# A nanobody against Mini-ribonuclease 3

The starting design is a 112-residue nanobody whose three CDR loops and nearby framework sit against a mostly helical patch of Mini-ribonuclease 3 from the Terrabacteria group. All structures and binding outcomes here are computed, not measured.

Target: MKPELMNALTLAYLGDAVFEVYVREYLILEKNIQNSHALQKASVSYVSADAQALFIKKTLAQGFLTEREIDVYRRGRNTKTRRIKNVINHNHSSGFEALIGTLYLENNKTRIKEIFEKYKEIIEKDEI

Starting design: EVQLVESGGGLVQAGGSLRLSCVASGIIISSNMMAWYRQPPGNERDWVATIWGDKLYYADSVKGRFTVSRDNAKNTLYLQMNSLEPEDTATYYCWDFEDFIWGQGTLVTVSS

Modelled complex:
């Protein structure tokens, strides 16, 4: 199935789940967090719309994303949602998640790993 | 309607300089993330430089030679290109992150 033919919200729906797996695996296996309440609390700083928006802005500013990836992000960002109060950060988050969902359906695990490594670097070292 | 228009391209000898302009209309660019990209003949568009607030970012291939800036009073983004090399030959595009708008490009040709 070709991701470019799919609805961007559907790609973001998948990407949300895929990205959550990367975050949870990292927190459990590398950060050694075993308590479920502590795990939930730690994950918020990684999966929040604000964190995803920060990643997107930083990587766009630094030329980390390819032109194709930027286009995928743009399609996800431009999806209109009627019931979201904070539309700006939601749009950035939907764009990021559409990118992850796209790469996942293409079986591009290498690029998802590269993105996650950069993501950790940005979130843990440069919060602004 | 948002529009970006690049100008200032042309033919220049290696070692020379050019200054590109990107005039924005329909938006105020003063705090937006703005970037320059270039497309060498027969190749994909490559990132060149970004201005975001006070922050400036440059591709390694242009560091020390190119400077991105903006003039808020004229709503214009600039790219000052010094010590030009034949490898800098490309169509140069300005880009606005907030609206995902590209200009039509301006051609820069650097001769040996």
């Amino acid at each position: 199935m070709k991701p470019e033919l799919m609805n961007a919200l559907t790609l973001a729906y998948l990407g949300d789940a895929v990205f959550e797996v990367y975050v949870r695996e990292y927190l459990i296996l590398e950060k050694n967090i075993q308590n479920s309440h502590a795990l939930q609390k730690a994950s918020v700083s990684y999966v929040s719309a604000d964190a995803q928006a920060l990643f997107i802005k930083k990587t766009l500013a630094q030329g980390f994303l390819t032109e194709r990836e930027i286009d995928v992000y743009r399609r996800g960002r431009n999806t209109k949602t009627r019931r979201i109060k904070n539309v700006i950060n939601h749009n950035h988050s939907s764009g990021f998640e559409a990118l992850i969902g796209t790469l996942y359906l293409e079986n591009n695990k290498t690029r998802i790993k590269e993105i996650f490594e950069k993501y950790k670097e940005i979130i843990e070292k440069d919060e602004i | 309607e948002v529009q970006l228009v690049e100008s200032g391209g042309g033919l220049v000898q290696a070692g020379g300089s050019l200054r590109l302009s990107c005039v924005a209309s329909g938006i105020i660019i003063s705090s937006n993330m703005m970037a320059w990209y270039r497309q060498p003949p027969g190749n994909e568009r490559d990132w060149v430089a970004t201005i975001w607030g006070d922050k400036l970012y440059y591709a390694d291939s242009v560091k020390g030679r190119f400077t991105v800036s903006r003039d808020n009073a004229k709503n214009t983004l600039y790219l000052q290109m010094n010590s030009l090399e034949p490898e800098d030959t490309a169509t140069y595009y300005c880009w606005d992150f907030e609206d995902f708008i590209w200009g039509q490009g301006t051609l820069v040709t650097v001769s040996s």

Numbering is sequential along each chain, with no antibody scheme. CDR1 and CDR2 gather around target K57, L60, A61 and Q62, while CDR3 reaches from target L60 to Y73 and R77. Framework R45 forms a salt bridge with target E67. Each variant is made from, and compared with, the best design so far, called the template.

## CDR1, CDR2 and CDR3 side chains on the target helices

Binder M33 rests on target K57, L60 and A61, and binder F100 on target I70, Y73, R74 and R77. Are M33F and F100W tolerated without loss of predicted affinity?

Prediction: No, much affinity is lost. The variant cannot be placed reliably on the target. Both edits add bulk, so crowding is plausible.

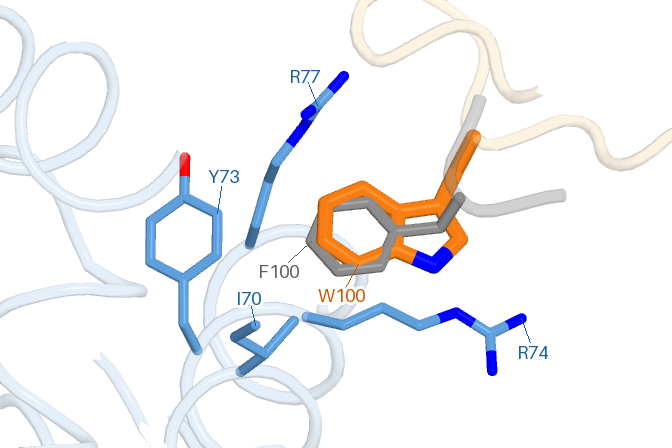
F100W near target I70, Y73, R74 and R77, with the old side chain gray, the new one orange and target residues blue. The close-ups each come from a single predicted structure, whose polar contacts are dashed; a bond that most other predictions lack is treated as absent in the text.

Binder T50 hydrogen-bonds to the backbone of target A61, and binder Y57 lies against target A61 and Q62. Does T50F with Y57H improve, impair or maintain binding?

Prediction: It likely impairs binding severely. No dependable arrangement emerges. Phenylalanine lacks threonine's hydroxyl and may be too large here, though Y57H could contribute.

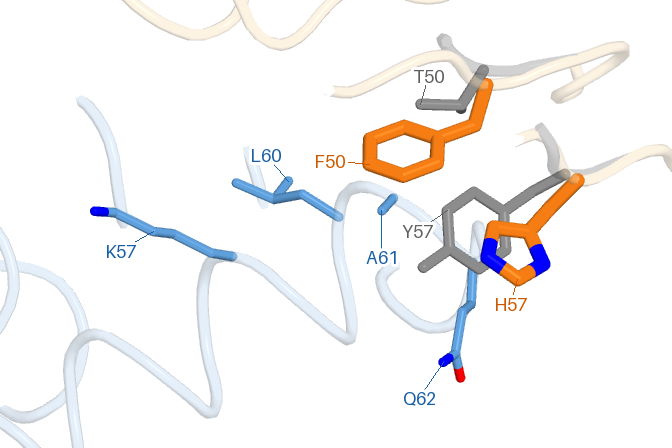
T50F and Y57H, overlaid on the template's pose, near target A61 and Q62.

Binder M33 and W52 both touch target K57 and A61. Is the variant with M33F and W52M going to bind worse?

Prediction: Yes, far worse. Its position is uncertain, leaving no contacts to interpret. A ring added in CDR1 apparently cannot replace one removed from CDR2.

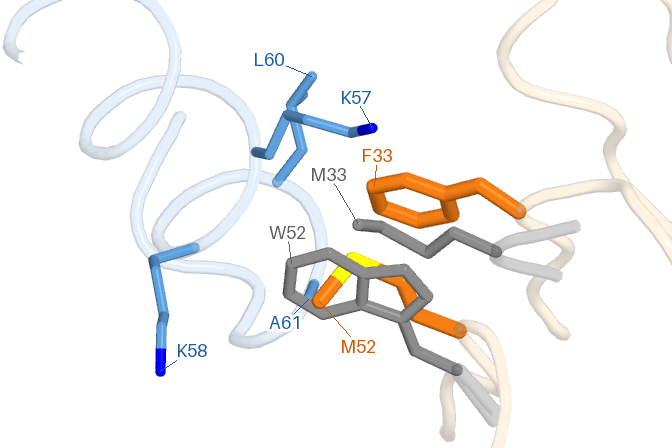
M33F and W52M beside target K57, L60 and A61.

Binder F97 touches target L60, Y73 and H92 and makes a backbone hydrogen bond to R77, which binder F100 also contacts. Would F97Q with F100L hurt the binder's grip?

Prediction: Yes, it would weaken binding. Binder Q97 keeps only target L60, and L100 only target R74 and R77, although binder R45 gains a backbone hydrogen bond to target E67. Removing both rings probably sacrifices too much packing.

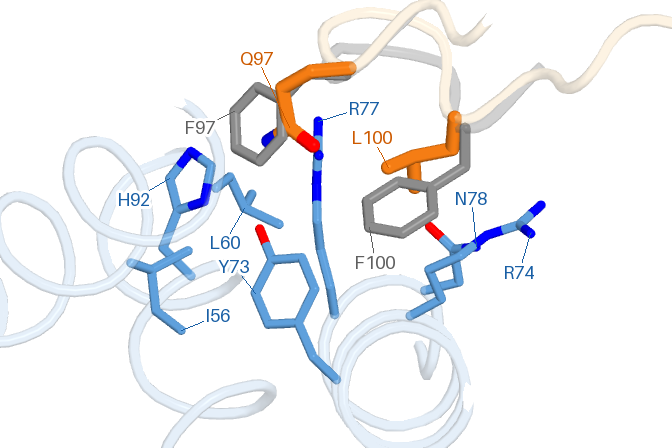
F97Q and F100L among target L60, Y73, R74, R77 and H92.

Binder Y57 meets target A61 and Q62, whereas binder D99 has no lasting contact. Would one anticipate Y57F with D99E to bind less well than the template?

Prediction: No, comparable binding is anticipated, and the template stays. Binder F57 keeps both contacts and E99 gains none, suggesting that the tyrosine hydroxyl is dispensable.

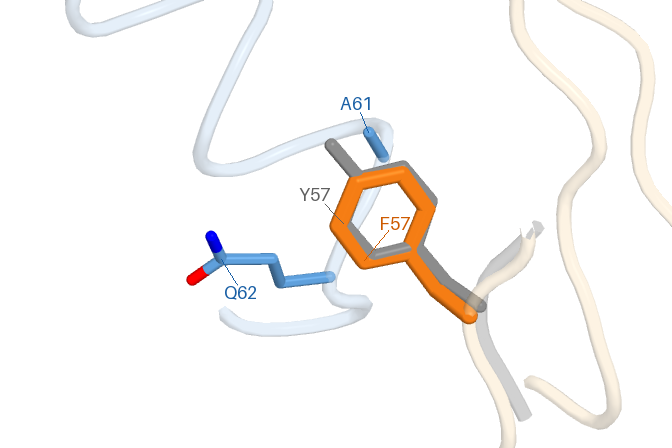
Y57F next to target A61 and Q62.

Binder T50 bonds to target A61, and binder F100 lies along the target helix from I70 to R77. Can T50D with F100L be regarded as beneficial?

Prediction: No, it is strongly detrimental. No reliable placement is found. Aspartate may be costly to bury against the target backbone, but F100L could share the blame.

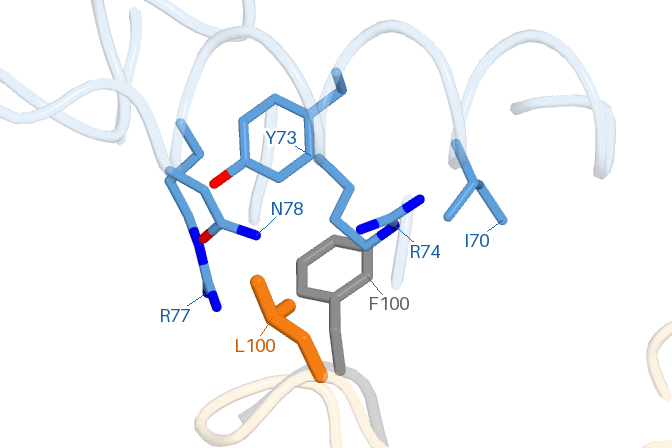
F100L, overlaid on the template's pose, near target I70, Y73, R74 and R77.

Binder I28, in CDR1, has no persistent contact, while binder F100 touches target I70, Y73, R74 and R77. Are I28N and F100M tolerated without loss of predicted affinity?

Prediction: Yes, and affinity even improves, so both edits enter the template. Binder N28 still has no steady partner, and M100 keeps target Y73, R74 and R77. Framework Y37 now meets target I70, and framework R45 adds a backbone hydrogen bond to target E67. Flexible methionine may let the framework settle closer, though neither edit is tested alone.

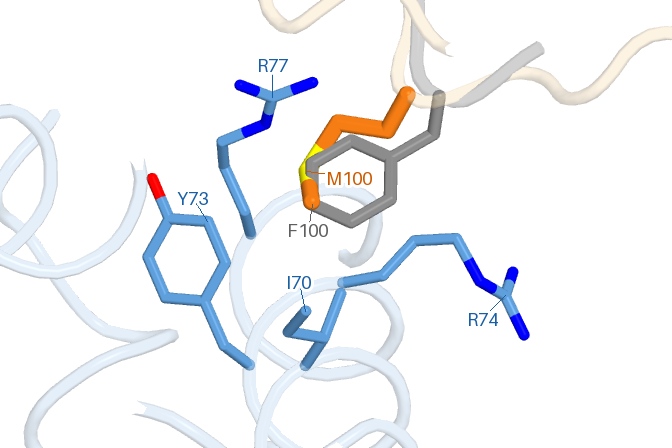
F100M alongside target I70, Y73, R74 and R77.

## The surface around target K57, L60 and A61

Binder T50 holds the backbone of target A61, and binder W95, in CDR3, leans on target L60. Does T50Y with W95Y improve, impair or maintain binding?

Prediction: It likely impairs binding greatly. The complex has no trustworthy geometry. Tyrosine may overfill threonine's space, while the smaller ring at 95 may cover target L60 less well.

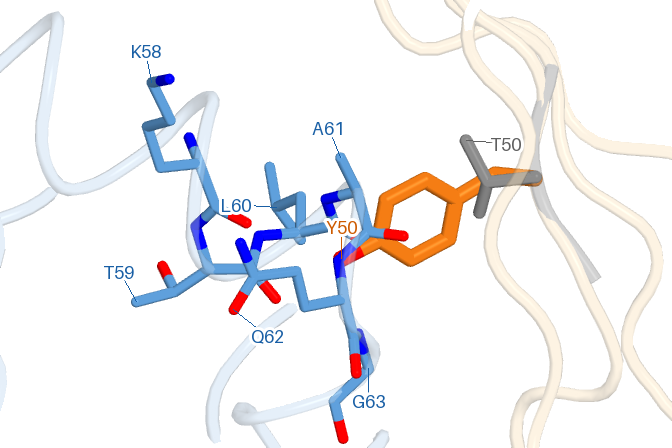
T50Y, overlaid on the template's pose, near target L60, A61 and Q62.

Binder W52 covers target K57 and A61, and binder E98 makes a backbone hydrogen bond to target R77. Is the variant with W52E and E98Y going to bind worse?

Prediction: Yes, worse. Binder E52 forms a salt bridge with target K57 but leaves A61, and binder Y98 keeps the backbone bond. Binder M33 loses target K57 and L60, and binder F97 loses the contact it has with target K57 in this template. The charge pair seemingly cannot repay the lost packing.

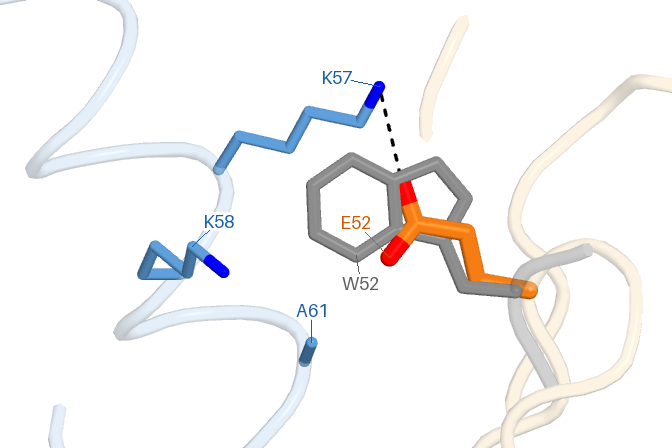
W52E beside target K57, K58 and A61.

Binder T50 bonds to target A61, while binder F97 touches target K57 and L60 and bonds to R77. Would T50S with F97M hurt the binder's grip?

Prediction: Yes, it would weaken binding. Serine preserves threonine's contacts, but binder M97 retains only target L60, even as binder W95 gains target I70. This points toward the missing ring without clearing T50S.

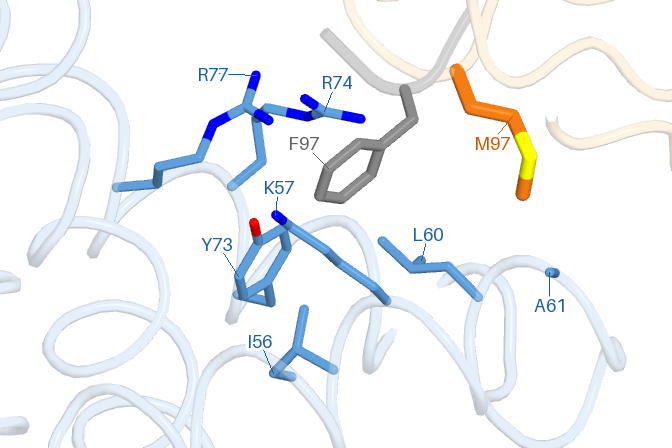
F97M among target K57, L60, Y73 and R77.

Binder M33 and W52 share target K57 and A61. Would one anticipate M33F with W52L to bind less well than the template?

Prediction: Yes, much weaker binding is anticipated. Binder F33 keeps methionine's partners, but L52 only grazes target A61. Leucine probably offers too little surface, although every variant with M33F so far also fares badly.

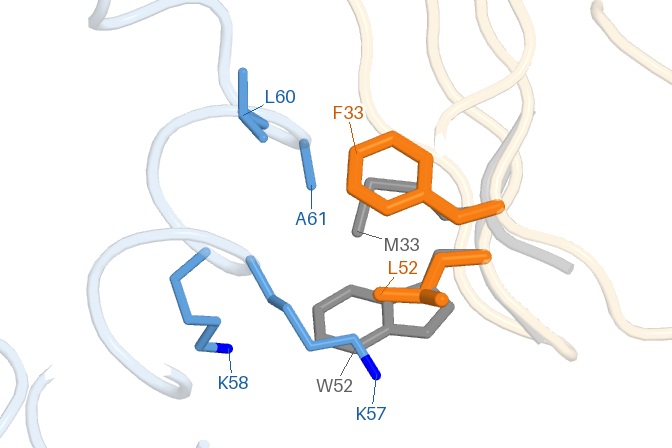
M33F and W52L near target K57, L60 and A61.

Binder Y57 lies on target A61 and Q62, and binder F97 engages target K57, L60 and R77. Can Y57I with F97Y be regarded as beneficial?

Prediction: No, it is inconsequential, and the template stays. Binder I57 keeps only target A61. Binder Y97 keeps target K57 and L60 without the R77 bond, and binder M33 loses target L60. The contacts do not explain why these losses cost so little.

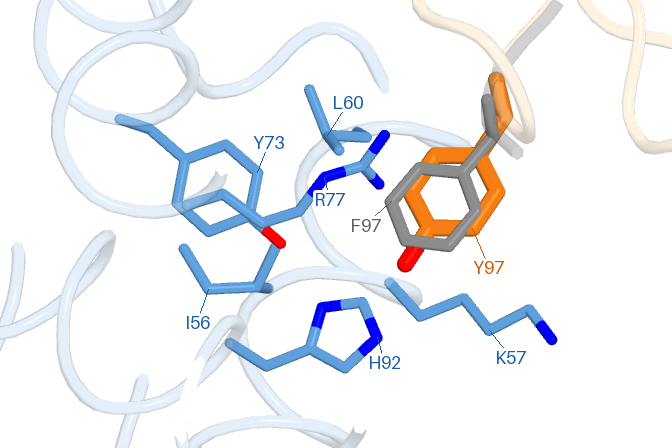
F97Y among target K57, L60, R77 and H92.

## CDR3 beside target R77

Binder E98 makes a backbone hydrogen bond to target R77, which binder D99 just brushes. Are E98Q and D99E tolerated without loss of predicted affinity?

Prediction: Yes, and affinity even improves, so both edits are carried forward. Contacts at both positions are unchanged and do not explain the gain. Since D99E appeared earlier in a neutral pair, removing the charge at 98 may matter, but that remains an inference.

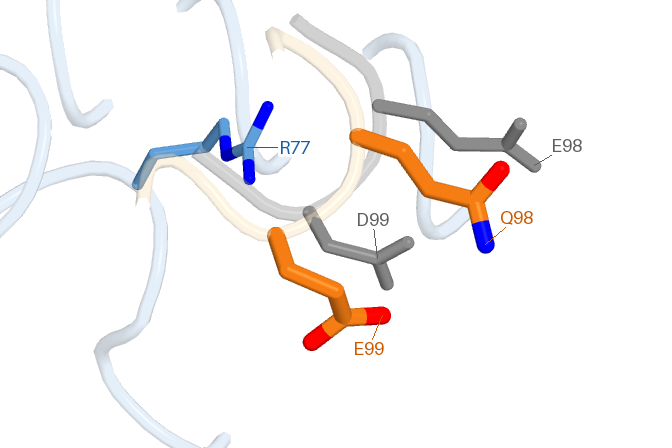
E98Q and D99E beside target R77.

Binder F97 now touches target K57, L60 and H92, while binder E99 skims target R77. Does F97L with E99F improve, impair or maintain binding?

Prediction: It likely impairs binding. Binder L97 keeps the backbone bond to target R77 but loses all its packing, and F99 adds no new contact. Leucine probably cannot reach across the space the ring fills.

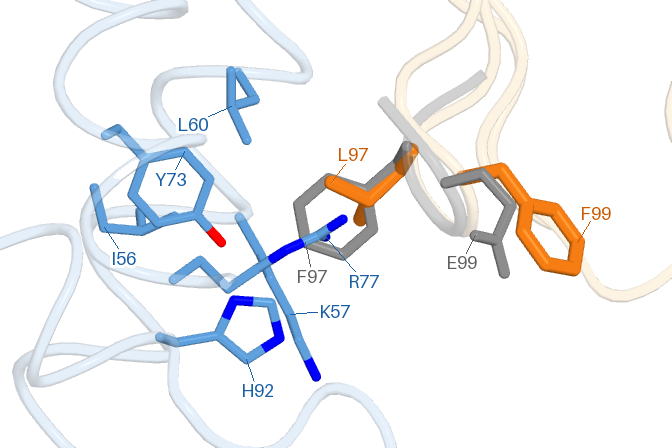
F97L and E99F near target K57, L60, R77 and H92.

## CDR2 and CDR3 across the shared target helix

Binder T50 and W52 both rest on target A61, with W52 also reaching target K57. Is the variant with T50I and W52E going to bind worse?

Prediction: Yes, far worse. No convincing placement results. Losing the hydroxyl and the broad ring together may leave CDR2 without an anchor.

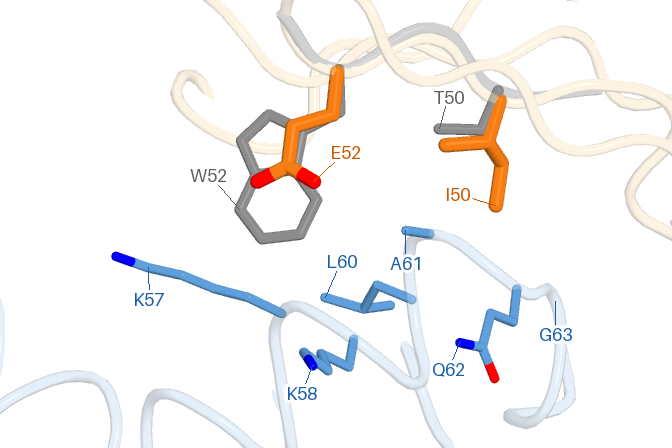
T50I and W52E, overlaid on the template's pose, near target K57 and A61.

Binder W52 lies against target K57 and A61, and binder Q98 makes a backbone bond to target R77. Would W52R with Q98S hurt the binder's grip?

Prediction: Yes, it would weaken binding greatly. The bound position is unresolved. Arginine may be repelled by target K57, although the effect of Q98S cannot be separated.

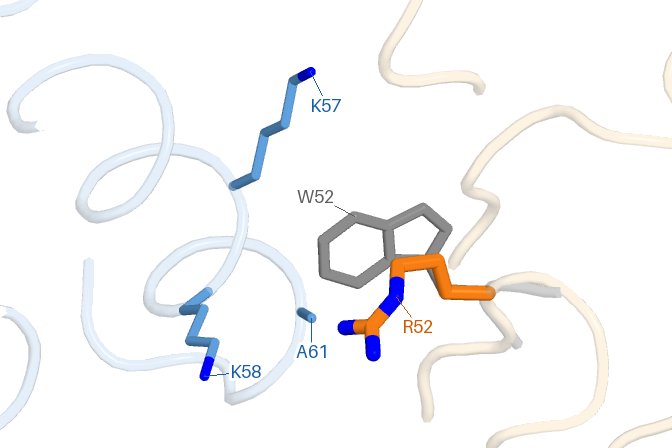
W52R, overlaid on the template's pose, near target K57, K58 and A61.

Binder Y57 touches target A61 and Q62, and binder F97 target K57, L60 and H92. Would one anticipate Y57R with F97W to bind less well than the template?

Prediction: Yes, much weaker binding is anticipated. Binder W97 trades target H92 for I56, and binder R57 keeps only target Q62. Target A61 also loses binder W52 while gaining framework W47. The larger side chains may shift the binder on the helix.

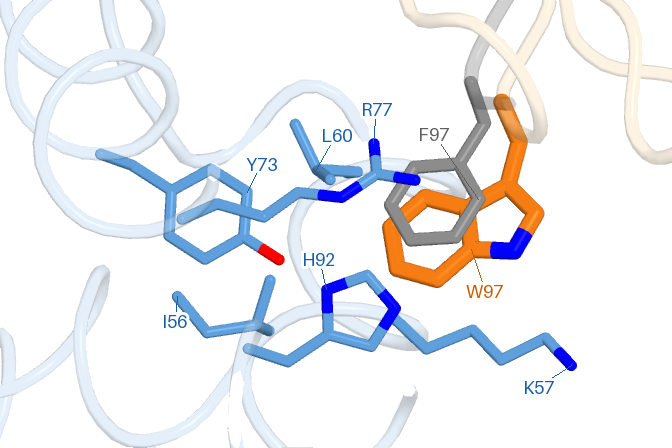
F97W among target I56, K57, L60 and H92.

Binder T50 bonds to target A61, and binder F97 spans target K57, L60 and H92. Can T50K with F97M be regarded as beneficial?

Prediction: No, it is highly detrimental. The variant has no reliable placement. F97M fared less badly with T50S on an earlier template, suggesting that long, charged lysine fits poorly at 50.

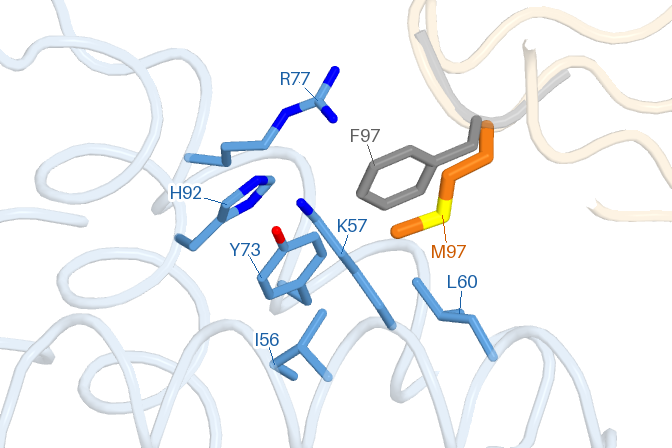
F97M, overlaid on the template's pose, near target K57, L60 and H92.

Binder Y57 rests on target A61 and Q62, and binder F97 on target K57, L60 and H92. Are Y57N and F97Y tolerated without loss of predicted affinity?

Prediction: Yes, with affinity about unchanged, so the template stays. Binder N57 exchanges packing for a hydrogen bond to the backbone of target A61. Binder Y97 keeps its packing and bonds to target H92 instead of R77. Gains and losses may cancel.

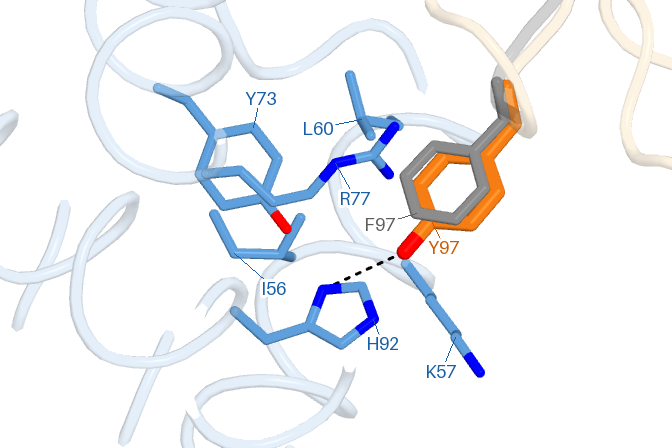
F97Y beside target K57, L60, R77 and H92.

## The whole interface

The best design carries I28N, E98Q, D99E and F100M. It is predicted to bind far better than the starting design, with moderate confidence in the modelled interface.

Final design: EVQLVESGGGLVQAGGSLRLSCVASGINISSNMMAWYRQPPGNERDWVATIWGDKLYYADSVKGRFTVSRDNAKNTLYLQMNSLEPEDTATYYCWDFQEMIWGQGTLVTVSS

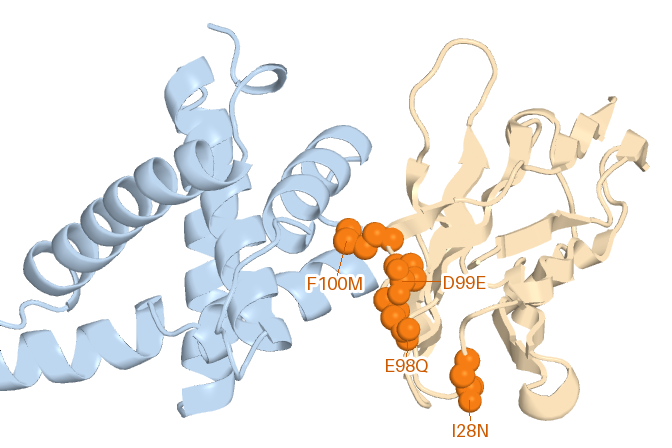
The whole final complex, with the target pale blue, the binder pale orange and side chains that differ from the start as orange spheres.

Because edits come in pairs, preferences at single positions are inferred. Around target K57, L60 and A61, the predictions favor a binder with flexible methionine at 33, small, hydrogen-bonding threonine at 50 and broad tryptophan at 52, supported by W95. Binder position 57 is more forgiving, accepting phenylalanine, isoleucine or asparagine.

In CDR3, they favor phenylalanine or tyrosine at 97, glutamine and glutamate together at 98 and 99, and methionine at 100 against target Y73, R74 and R77. Framework Y37 and R45 complete the interface at target I70 and E67.

The predictions argue against phenylalanine at binder position 33, bulky or charged residues at 50, replacing W52 even to gain a salt bridge, and removing or enlarging the ring at 97.